The binder covers a helical patch on its target, a DUF2007 domain-containing protein, where methionine, valine, leucine and several alanines form a mostly nonpolar surface with a few polar residues. It is an 87-residue minibinder that lays a sheet of strands across those helices.

Target sequence: MREILRTNDMVLVSAVGALLDGANIKHVLLDGNMSVLEGSAGAIPRRMLVSDDDDAAARQLLTEAGLGHELRDAR

Starting binder: MKLVRYETFVRRKGDKIYRGSLMIFRNEKKIVAFLYVEREGSEEYADYEVTIERGEVTVRAEGNIPPELIRPILEEALEVIEEVAAQ

Predicted structure:
């Protein structure tokens, strides 16, 4: 599994999830709720992962959508 | 699909603060808009997905904020979606 996105922006999570679904790219969203307080869920961001085999396709899809600056880059 | 609009809205209702984020994507066939509204300091949220394709509008909604509490945000988001659809 490769991490393609790490964010606290929930509209971005919803959008990326829907884009990946439309391309039939399976993905996993890991909840980042490690906070001491219930209301501080944004302290550890959510992580979106895809398979190693889908990593390049997912990154290309999101870059073409104008979201390339949001990707977790391992350049 | 390509991101063509990204906007945020903040509205106060009494001592409650609601924050909405809107992303709109389009291609030659359809428009898809994502609106996420949350109440600051709370787990309350509303998550909308609006698709416009071939003149048909579909809406998917999830969350626990009644639409009546965030009507100004919903109305602003709809205005932006309509502006994009007119282009």
């Amino acid at each position: 599994m490769r991490e393609i996105l790490r964010t606290n922006d929930m509209v971005l999570v919803s959008a990326v999830g829907a884009l990946l679904d439309g391309a039939n790219i399976k993905h996993v969203l890991l909840d980042g709720n490690m906070s001491v307080l219930e209301g501080s869920a944004g302290a550890i961001p959510r992580r979106m992962l895809v398979s190693d085999d889908d990593d390049a396709a997912a990154r290309q899809l999101l870059t073409e959508a104008g979201l390339g600056h949001e990707l977790r880059d391992a350049r | 699909m390509k991101l063509v609009r990204y906007e945020t809205f903040v509205r106060r209702k009494g001592d409650k603060i609601y924050r909405g984020s809107l992303m709109i994507f389009r291609n030659e066939k359809k428009i898809v808009a994502f609106l996420y509204v949350e109440r600051e300091g709370s787990e309350e949220y509303a998550d909308y997905e609006v698709t416009i394709e071939r003149g048909e509008v579909t809406v998917r909604a999830e969350g626990n904020i009644p639409p009546e509490l965030i009507r100004p945000i919903l109305e602003e988001a709809l205005e932006v979606i309509e502006e994009v659809a007119a282009q």

Every structure here, and every verdict on whether a change helps or hurts binding, is computed rather than measured. Each round makes changes to the binder, starting from the running best.

## Round 1: Ser21 and Phe25

Changing serine 21 to aspartate and phenylalanine 25 to threonine makes the design far less likely to bind, by the model. On the binder's second strand, Ser21 rests against target Val11, while Phe25 spans target Ala15, Leu19, Ala65 and Leu67. The variant cannot be placed reliably. Putting a charge beside valine and removing a broad ring could both hurt.

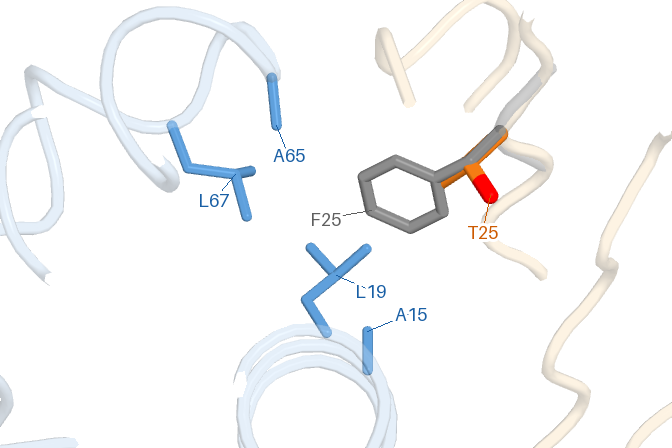
Phenylalanine 25 (gray) to threonine (orange), overlaid on the earlier pose, with target Ala15, Leu19, Ala65 and Leu67 in blue. In every panel, a dashed line is a polar contact in that particular model; the text goes by what most predictions agree on, which may be fewer bonds.

## Round 2: Leu3, Phe25 and Tyr36

Next come leucine 3 to tryptophan, phenylalanine 25 to tryptophan and tyrosine 36 to asparagine. The model finds binding far less likely and settles on no convincing arrangement. The tryptophans may crowd the area where Leu3 makes a backbone hydrogen bond to target Ala65, while asparagine offers target Met10 and Val11 little nonpolar surface.

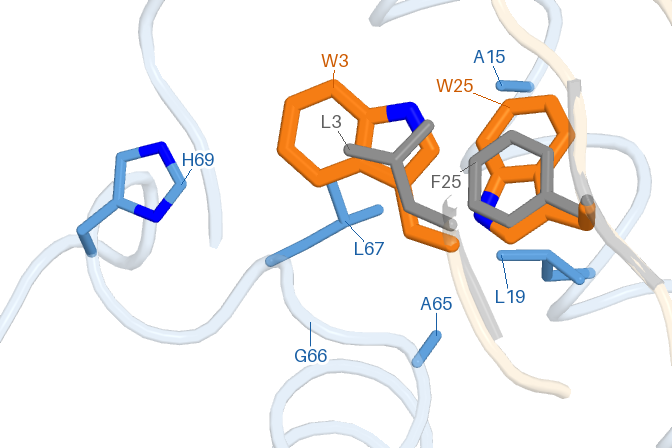
Phenylalanine 25 and leucine 3 to tryptophan, overlaid on the earlier pose near target Leu19, Ala65 and Leu67.

## Round 3: Asp15 and Tyr36

With aspartate 15 to arginine and tyrosine 36 to tryptophan, the design is more likely to bind, by the model, and becomes the running best. Binder position 15 lies in a loop with no lasting target contact. On the third strand, Trp36 covers target Met10 and Val11 as tyrosine did, and its larger ring plausibly buries them better.

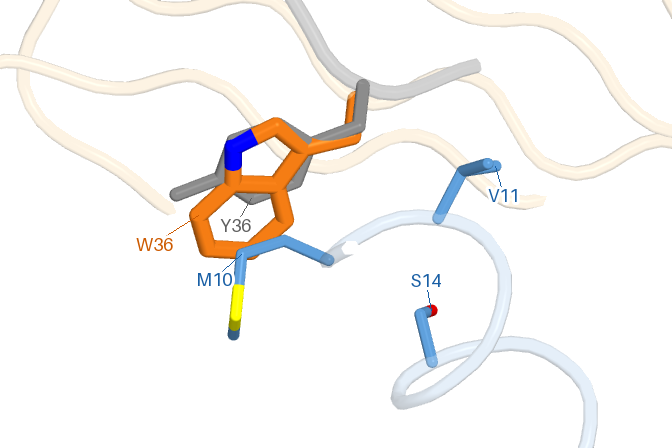
Tyrosine 36 to tryptophan beside target Met10, Val11 and Ser14.

## Round 4: Ser21 and Lys29

Serine 21 to glycine, paired with lysine 29 to serine, leaves predicted binding far less likely. No dependable complex emerges. The binder's Lys29 is a loop residue outside the interface, so suspicion falls on glycine, which removes the side chain against target Val11 and tends to destabilize strands.

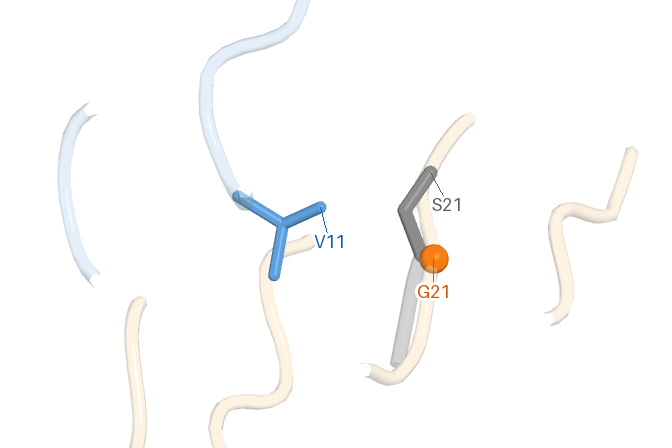
Serine 21 to glycine, overlaid on the earlier pose beside target Val11.

## Round 5: Tyr6 and Phe34

The model rates the design far less likely to bind after changing tyrosine 6 to serine and phenylalanine 34 to tryptophan. Beforehand, Tyr6 on the first strand hydrogen-bonds to target Asp9, and Phe34 on the third lies over target Ser14, Ala15 and Ala18. The variant's placement is uncertain, but serine may be too short and tryptophan too bulky.

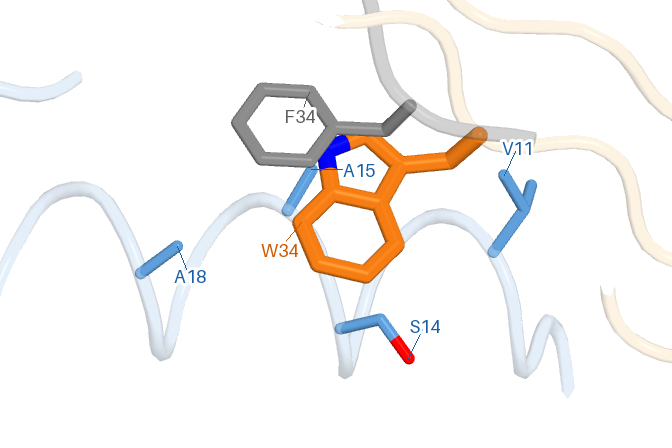
Phenylalanine 34 to tryptophan with target Val11, Ser14, Ala15 and Ala18.

## Round 6: Lys29, Trp36 and Glu43

Lysine 29 to serine, tryptophan 36 to tyrosine and glutamate 43 to aspartate together lower the modelled likelihood of binding. Neither loop position, 29 or 43, holds the target before or after. Tyrosine still meets target Met10 and Val11, so the decline suggests that ring size matters there.

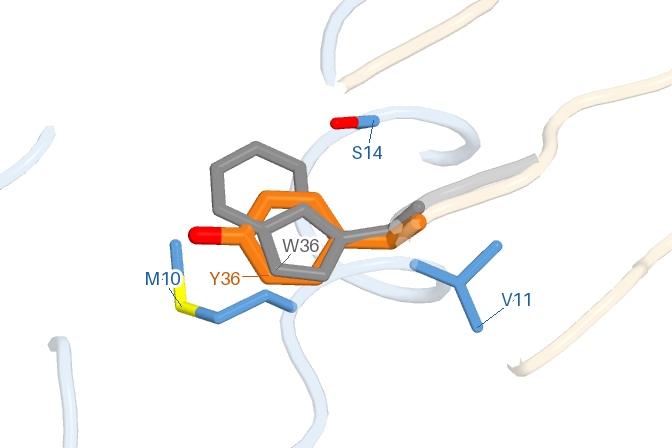
Tryptophan 36 to tyrosine beside target Met10, Val11 and Ser14.

## Round 7: Met1, Trp36 and Glu49

This round changes methionine 1 to valine, tryptophan 36 to leucine and glutamate 49 to serine. Binding becomes far less likely, by the model. At the binder's tip, Val1 only grazes target Leu19, where methionine sat snugly, and fourth-strand Ser49 loses a faint contact with target Ala18. Leu36 still reaches target Met10 and Val11. All three side chains shrink, probably thinning the interface.

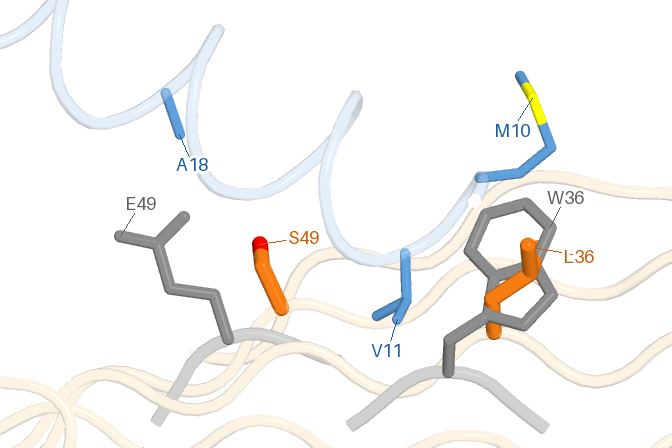
Tryptophan 36 to leucine and glutamate 49 to serine, with target Met10, Val11 and Ala18.

## Round 8: Lys2 and Leu3

Changing lysine 2 to arginine and leucine 3 to lysine makes binding more likely in the model, and both are carried forward. Arg2, like its predecessor, brushes target Glu64 and Ala65. Lys3 keeps the first strand's backbone hydrogen bond to target Ala65 and adds contact with target Leu67, presumably through its hydrocarbon stem.

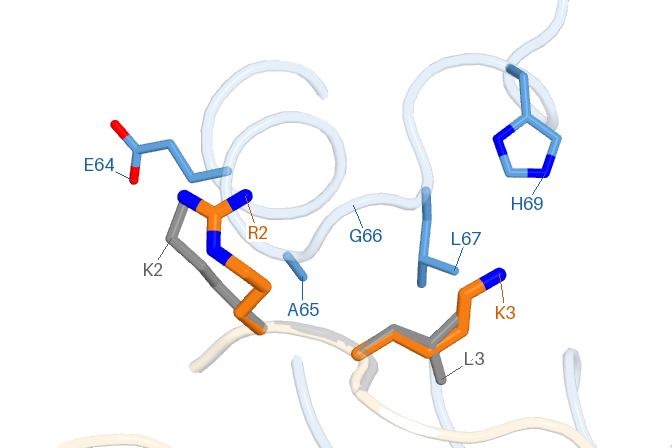
Leucine 3 to lysine and lysine 2 to arginine near target Glu64, Ala65 and Leu67.

## Round 9: Val32 and Asp47

Valine 32 to leucine with aspartate 47 to arginine leaves the predicted chance of binding about the same, so neither is kept. Leu32 just reaches target Leu19 from the third strand. On the fourth, Arg47 gives up aspartate's hydrogen bond to target Ser14. That bond may be dispensable, or leucine may offset its loss.

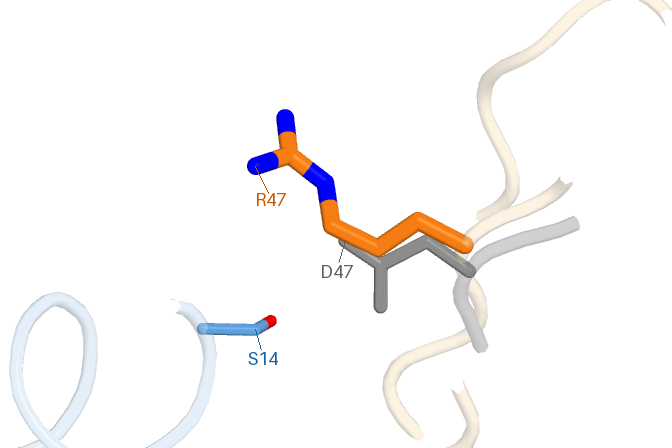
Aspartate 47 to arginine beside target Ser14.

## Round 10: Lys3, Tyr6 and Leu35

After lysine 3 to arginine, tyrosine 6 to phenylalanine and leucine 35 to methionine, the model considers binding far less likely. Binder positions 3 and 35 keep their contacts. The visible difference is that Phe6, lacking a hydroxyl, cannot hydrogen-bond to target Asp9. That may matter in this design, though the three changes cannot be separated.

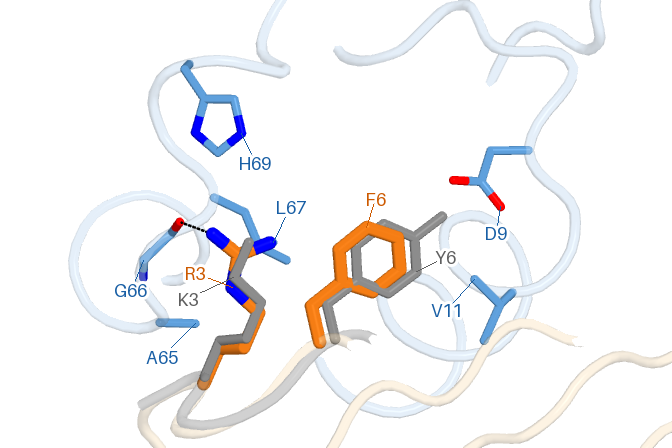
Lysine 3 to arginine and tyrosine 6 to phenylalanine, with target Asp9, Val11, Ala65 and Leu67.

## Round 11: Val32, Phe34 and Glu49

Valine 32 to leucine, phenylalanine 34 to valine and glutamate 49 to isoleucine give a design more likely to bind, by the model. It becomes the running best. Leu32 now presses on target Ala18 and Leu19, Val34 on target Ser14 and Ala15, and Ile49 on target Ala18, which glutamate only skimmed. Several branched side chains may fit this helix better than one protruding ring.

Elsewhere, the binder's Met1 gains a backbone hydrogen bond to target Ala65, while Lys3 leaves target Leu67 and Tyr6 loses its bond to target Asp9.

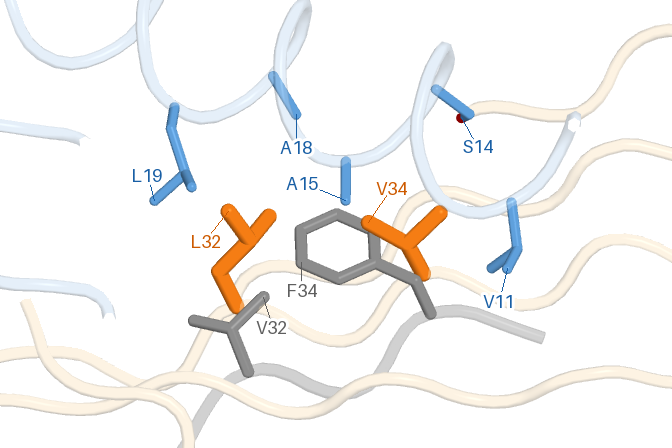
Phenylalanine 34 to valine and valine 32 to leucine along target Ser14, Ala15, Ala18 and Leu19.

## Round 12: Arg2 and Asp47

The computed likelihood of binding falls sharply with arginine 2 to histidine and aspartate 47 to tyrosine. His2 stays at the fringe of target Glu64 and Ala65. Tyr47 leans on target Ser14 without hydrogen-bonding to it. Since arginine lost that bond at little apparent cost, the rigid ring or the histidine is a likelier culprit.

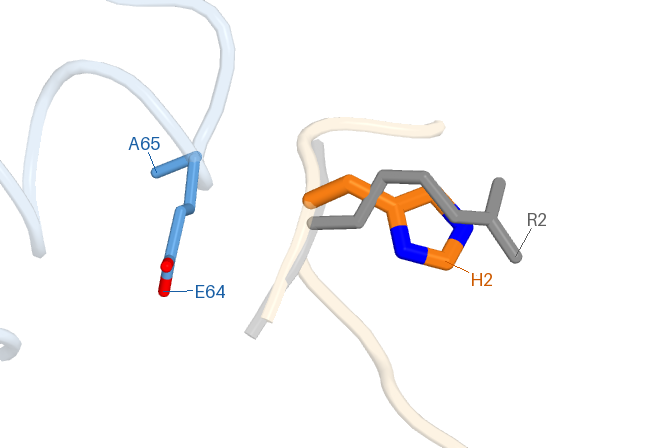
Arginine 2 to histidine near target Glu64 and Ala65.

## Round 13: Val34 and Trp36

Valine 34 to tyrosine plus tryptophan 36 to serine makes the design far less likely to bind, by the model. There is no trustworthy complex to inspect. Tyrosine may not fit where valine meets target Ser14 and Ala15, and serine probably leaves target Met10 and Val11 uncovered.

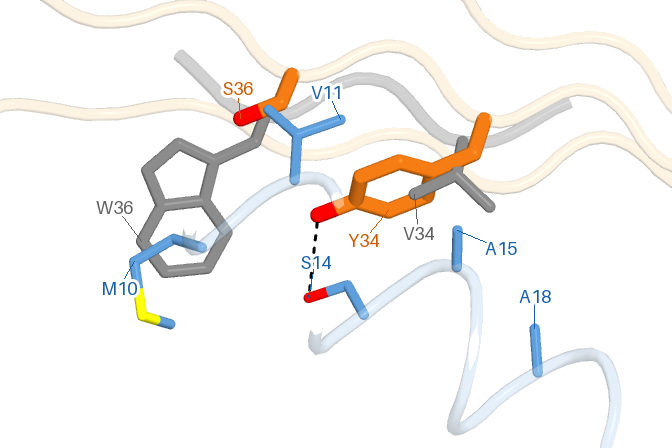
Valine 34 to tyrosine and tryptophan 36 to serine, with target Met10, Val11, Ser14 and Ala15.

## Round 14: Phe25, Val34 and Glu43

Here the changes are phenylalanine 25 to leucine, valine 34 to serine and glutamate 43 to isoleucine, and binding is predicted to be less likely. Leu25 retains target Leu19 but loses Ala15, Ala65 and Leu67, while the binder's Leu32 slips off target Leu19. Loop residue 43 remains uninvolved.

Ser34 adds hydrogen bonds to target Ser14 and the backbone of Ala15, and the binder's Lys3 and Tyr6 recover contacts. These gains apparently cannot repay the lost nonpolar packing.

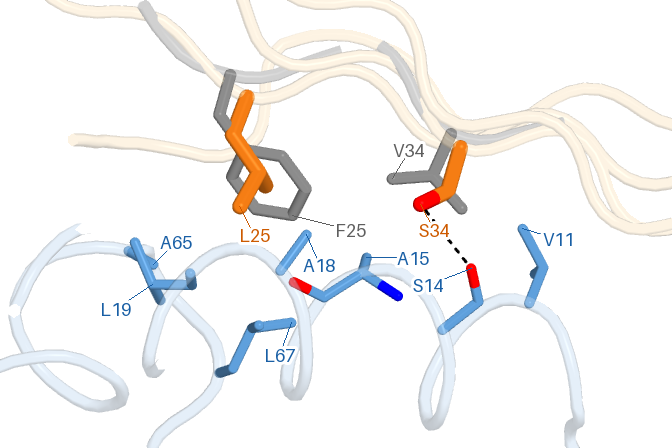
Valine 34 to serine and phenylalanine 25 to leucine, with target Ser14, Ala15, Leu19, Ala65 and Leu67.

## Round 15: Lys3, Leu22 and Ile31

Lysine 3 to leucine, leucine 22 to methionine and isoleucine 31 to valine leave the design about as likely to bind, by the model, and the running best stands. Leu3 keeps the hydrogen bond to target Ala65, which uses only backbone atoms. Met22 merely brushes target Val11, and binder position 31 stays out of contact.

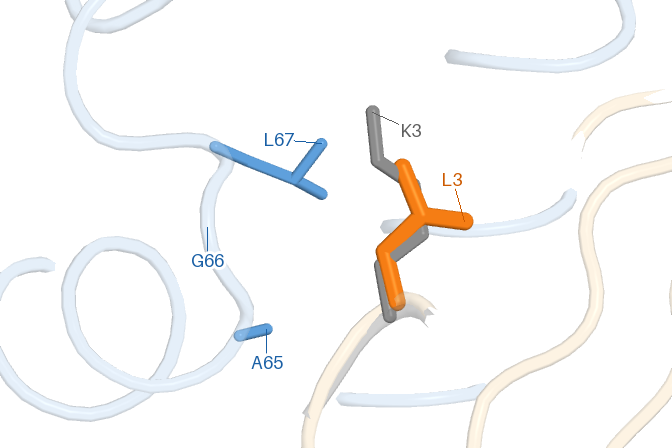
Lysine 3 to leucine beside target Ala65, Gly66 and Leu67.

## Round 16: Asp47 and Arg60

The model sees little difference from aspartate 47 to glutamate and arginine 60 to lysine, and neither is adopted. Glu47 offers the same acidic group on a longer arm and preserves the hydrogen bond to target Ser14. On the fifth strand, Lys60 drops a marginal contact with target Asp21.

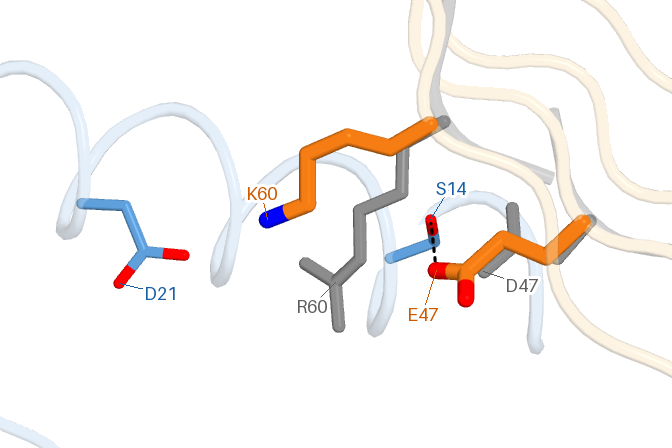
Aspartate 47 to glutamate and arginine 60 to lysine, with target Ser14 and Asp21.

## Round 17: Tyr6 and Ile49

With tyrosine 6 to arginine and isoleucine 49 to valine, modelled binding is about as likely as before, so the running best is unchanged. Arg6 forms a salt bridge with target Asp9 and Val34 picks up target Val11, but the shorter Val49 hardly reaches target Ala18. Gains and losses may cancel.

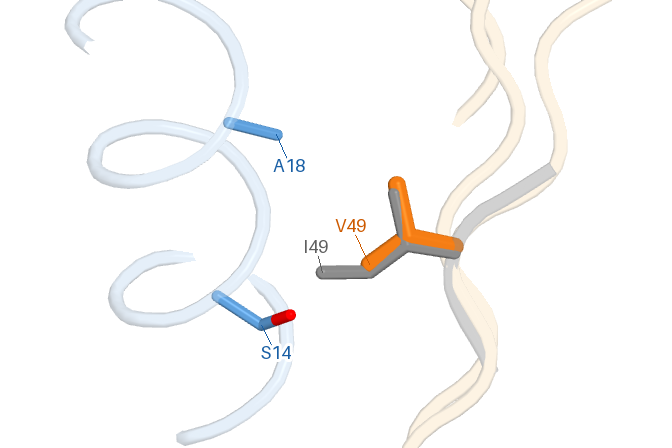
Isoleucine 49 to valine near target Ser14 and Ala18.

## Round 18: Trp36 and Ile49

Changing tryptophan 36 to tyrosine and isoleucine 49 to proline makes binding less likely, by the model. Tyr36 again offers target Met10 and Val11 a smaller ring. Pro49 loses target Ala18 and, lacking a backbone amide hydrogen, may also disturb the binder's sheet.

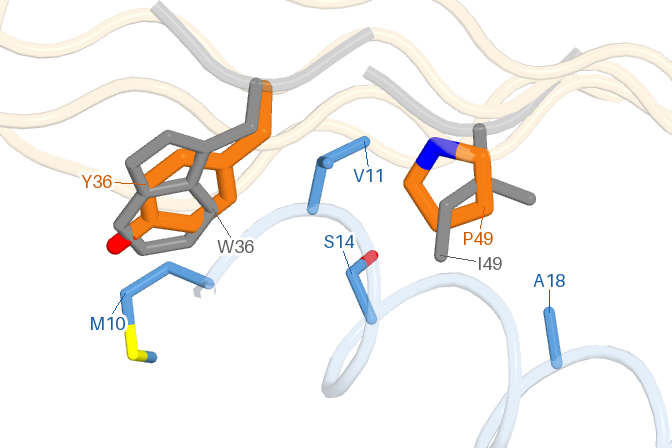
Tryptophan 36 to tyrosine and isoleucine 49 to proline, with target Met10, Val11, Ser14 and Ala18.

## Round 19: Arg2 and Ser21

Arginine 2 to isoleucine and serine 21 to leucine yield a design the model finds less likely to bind. The contacts do not explain why: Ile2 still skims target Glu64 and Ala65, and Leu21 still sits against target Val11.

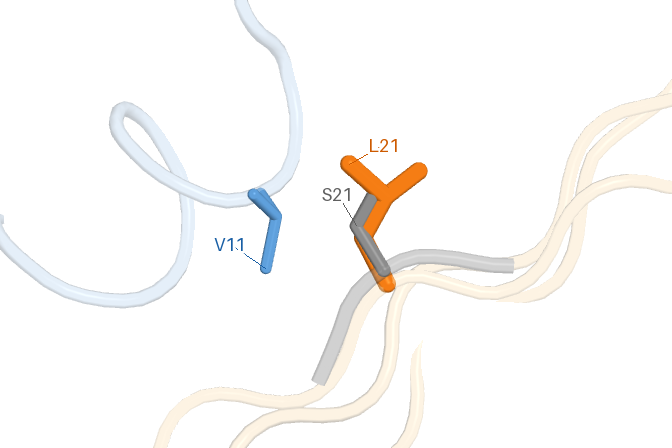
Serine 21 to leucine beside target Val11.

## The resulting design

The overall best comes from round 11 and is far more likely to bind than the start, by the model. It carries Arg15 and Trp36 from round 3, Arg2 and Lys3 from round 8, and Leu32, Val34 and Ile49 from round 11.

Final binder: MRKVRYETFVRRKGRKIYRGSLMIFRNEKKILAVLWVEREGSEEYADYIVTIERGEVTVRAEGNIPPELIRPILEEALEVIEEVAAQ

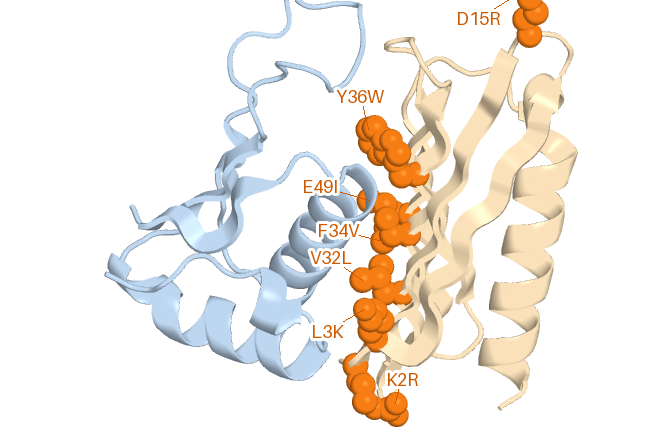
The whole final complex, with the target pale blue, the binder pale orange and changed side chains as orange spheres.

## What this target wants

The predictions favor a nonpolar sheet face with two aromatic anchors: Trp36 over target Met10 and Val11, and Phe25 across target Ala15, Leu19, Ala65 and Leu67. Alongside them, branched Leu32, Val34 and Ile49 follow the target helix from Ser14 to Leu19. The binder's small Ser21 meets target Val11, and its Met23, never varied, covers target Val11 and Leu12.

At the edges, binder positions 1 and 3 bond to target Ala65 through the backbone, with lysine or leucine acceptable at 3. Either acidic residue at 47 can hydrogen-bond to target Ser14, though that bond appears optional.

Because changes always came in groups, the cautions are inferences. The predictions argue against shrinking Trp36, replacing Phe25, or using aspartate, glycine or leucine at 21. They also disfavor tryptophan, tyrosine or serine at 34, tyrosine at 47 and proline at 49, as well as adding hydrogen bonds at the expense of nonpolar coverage.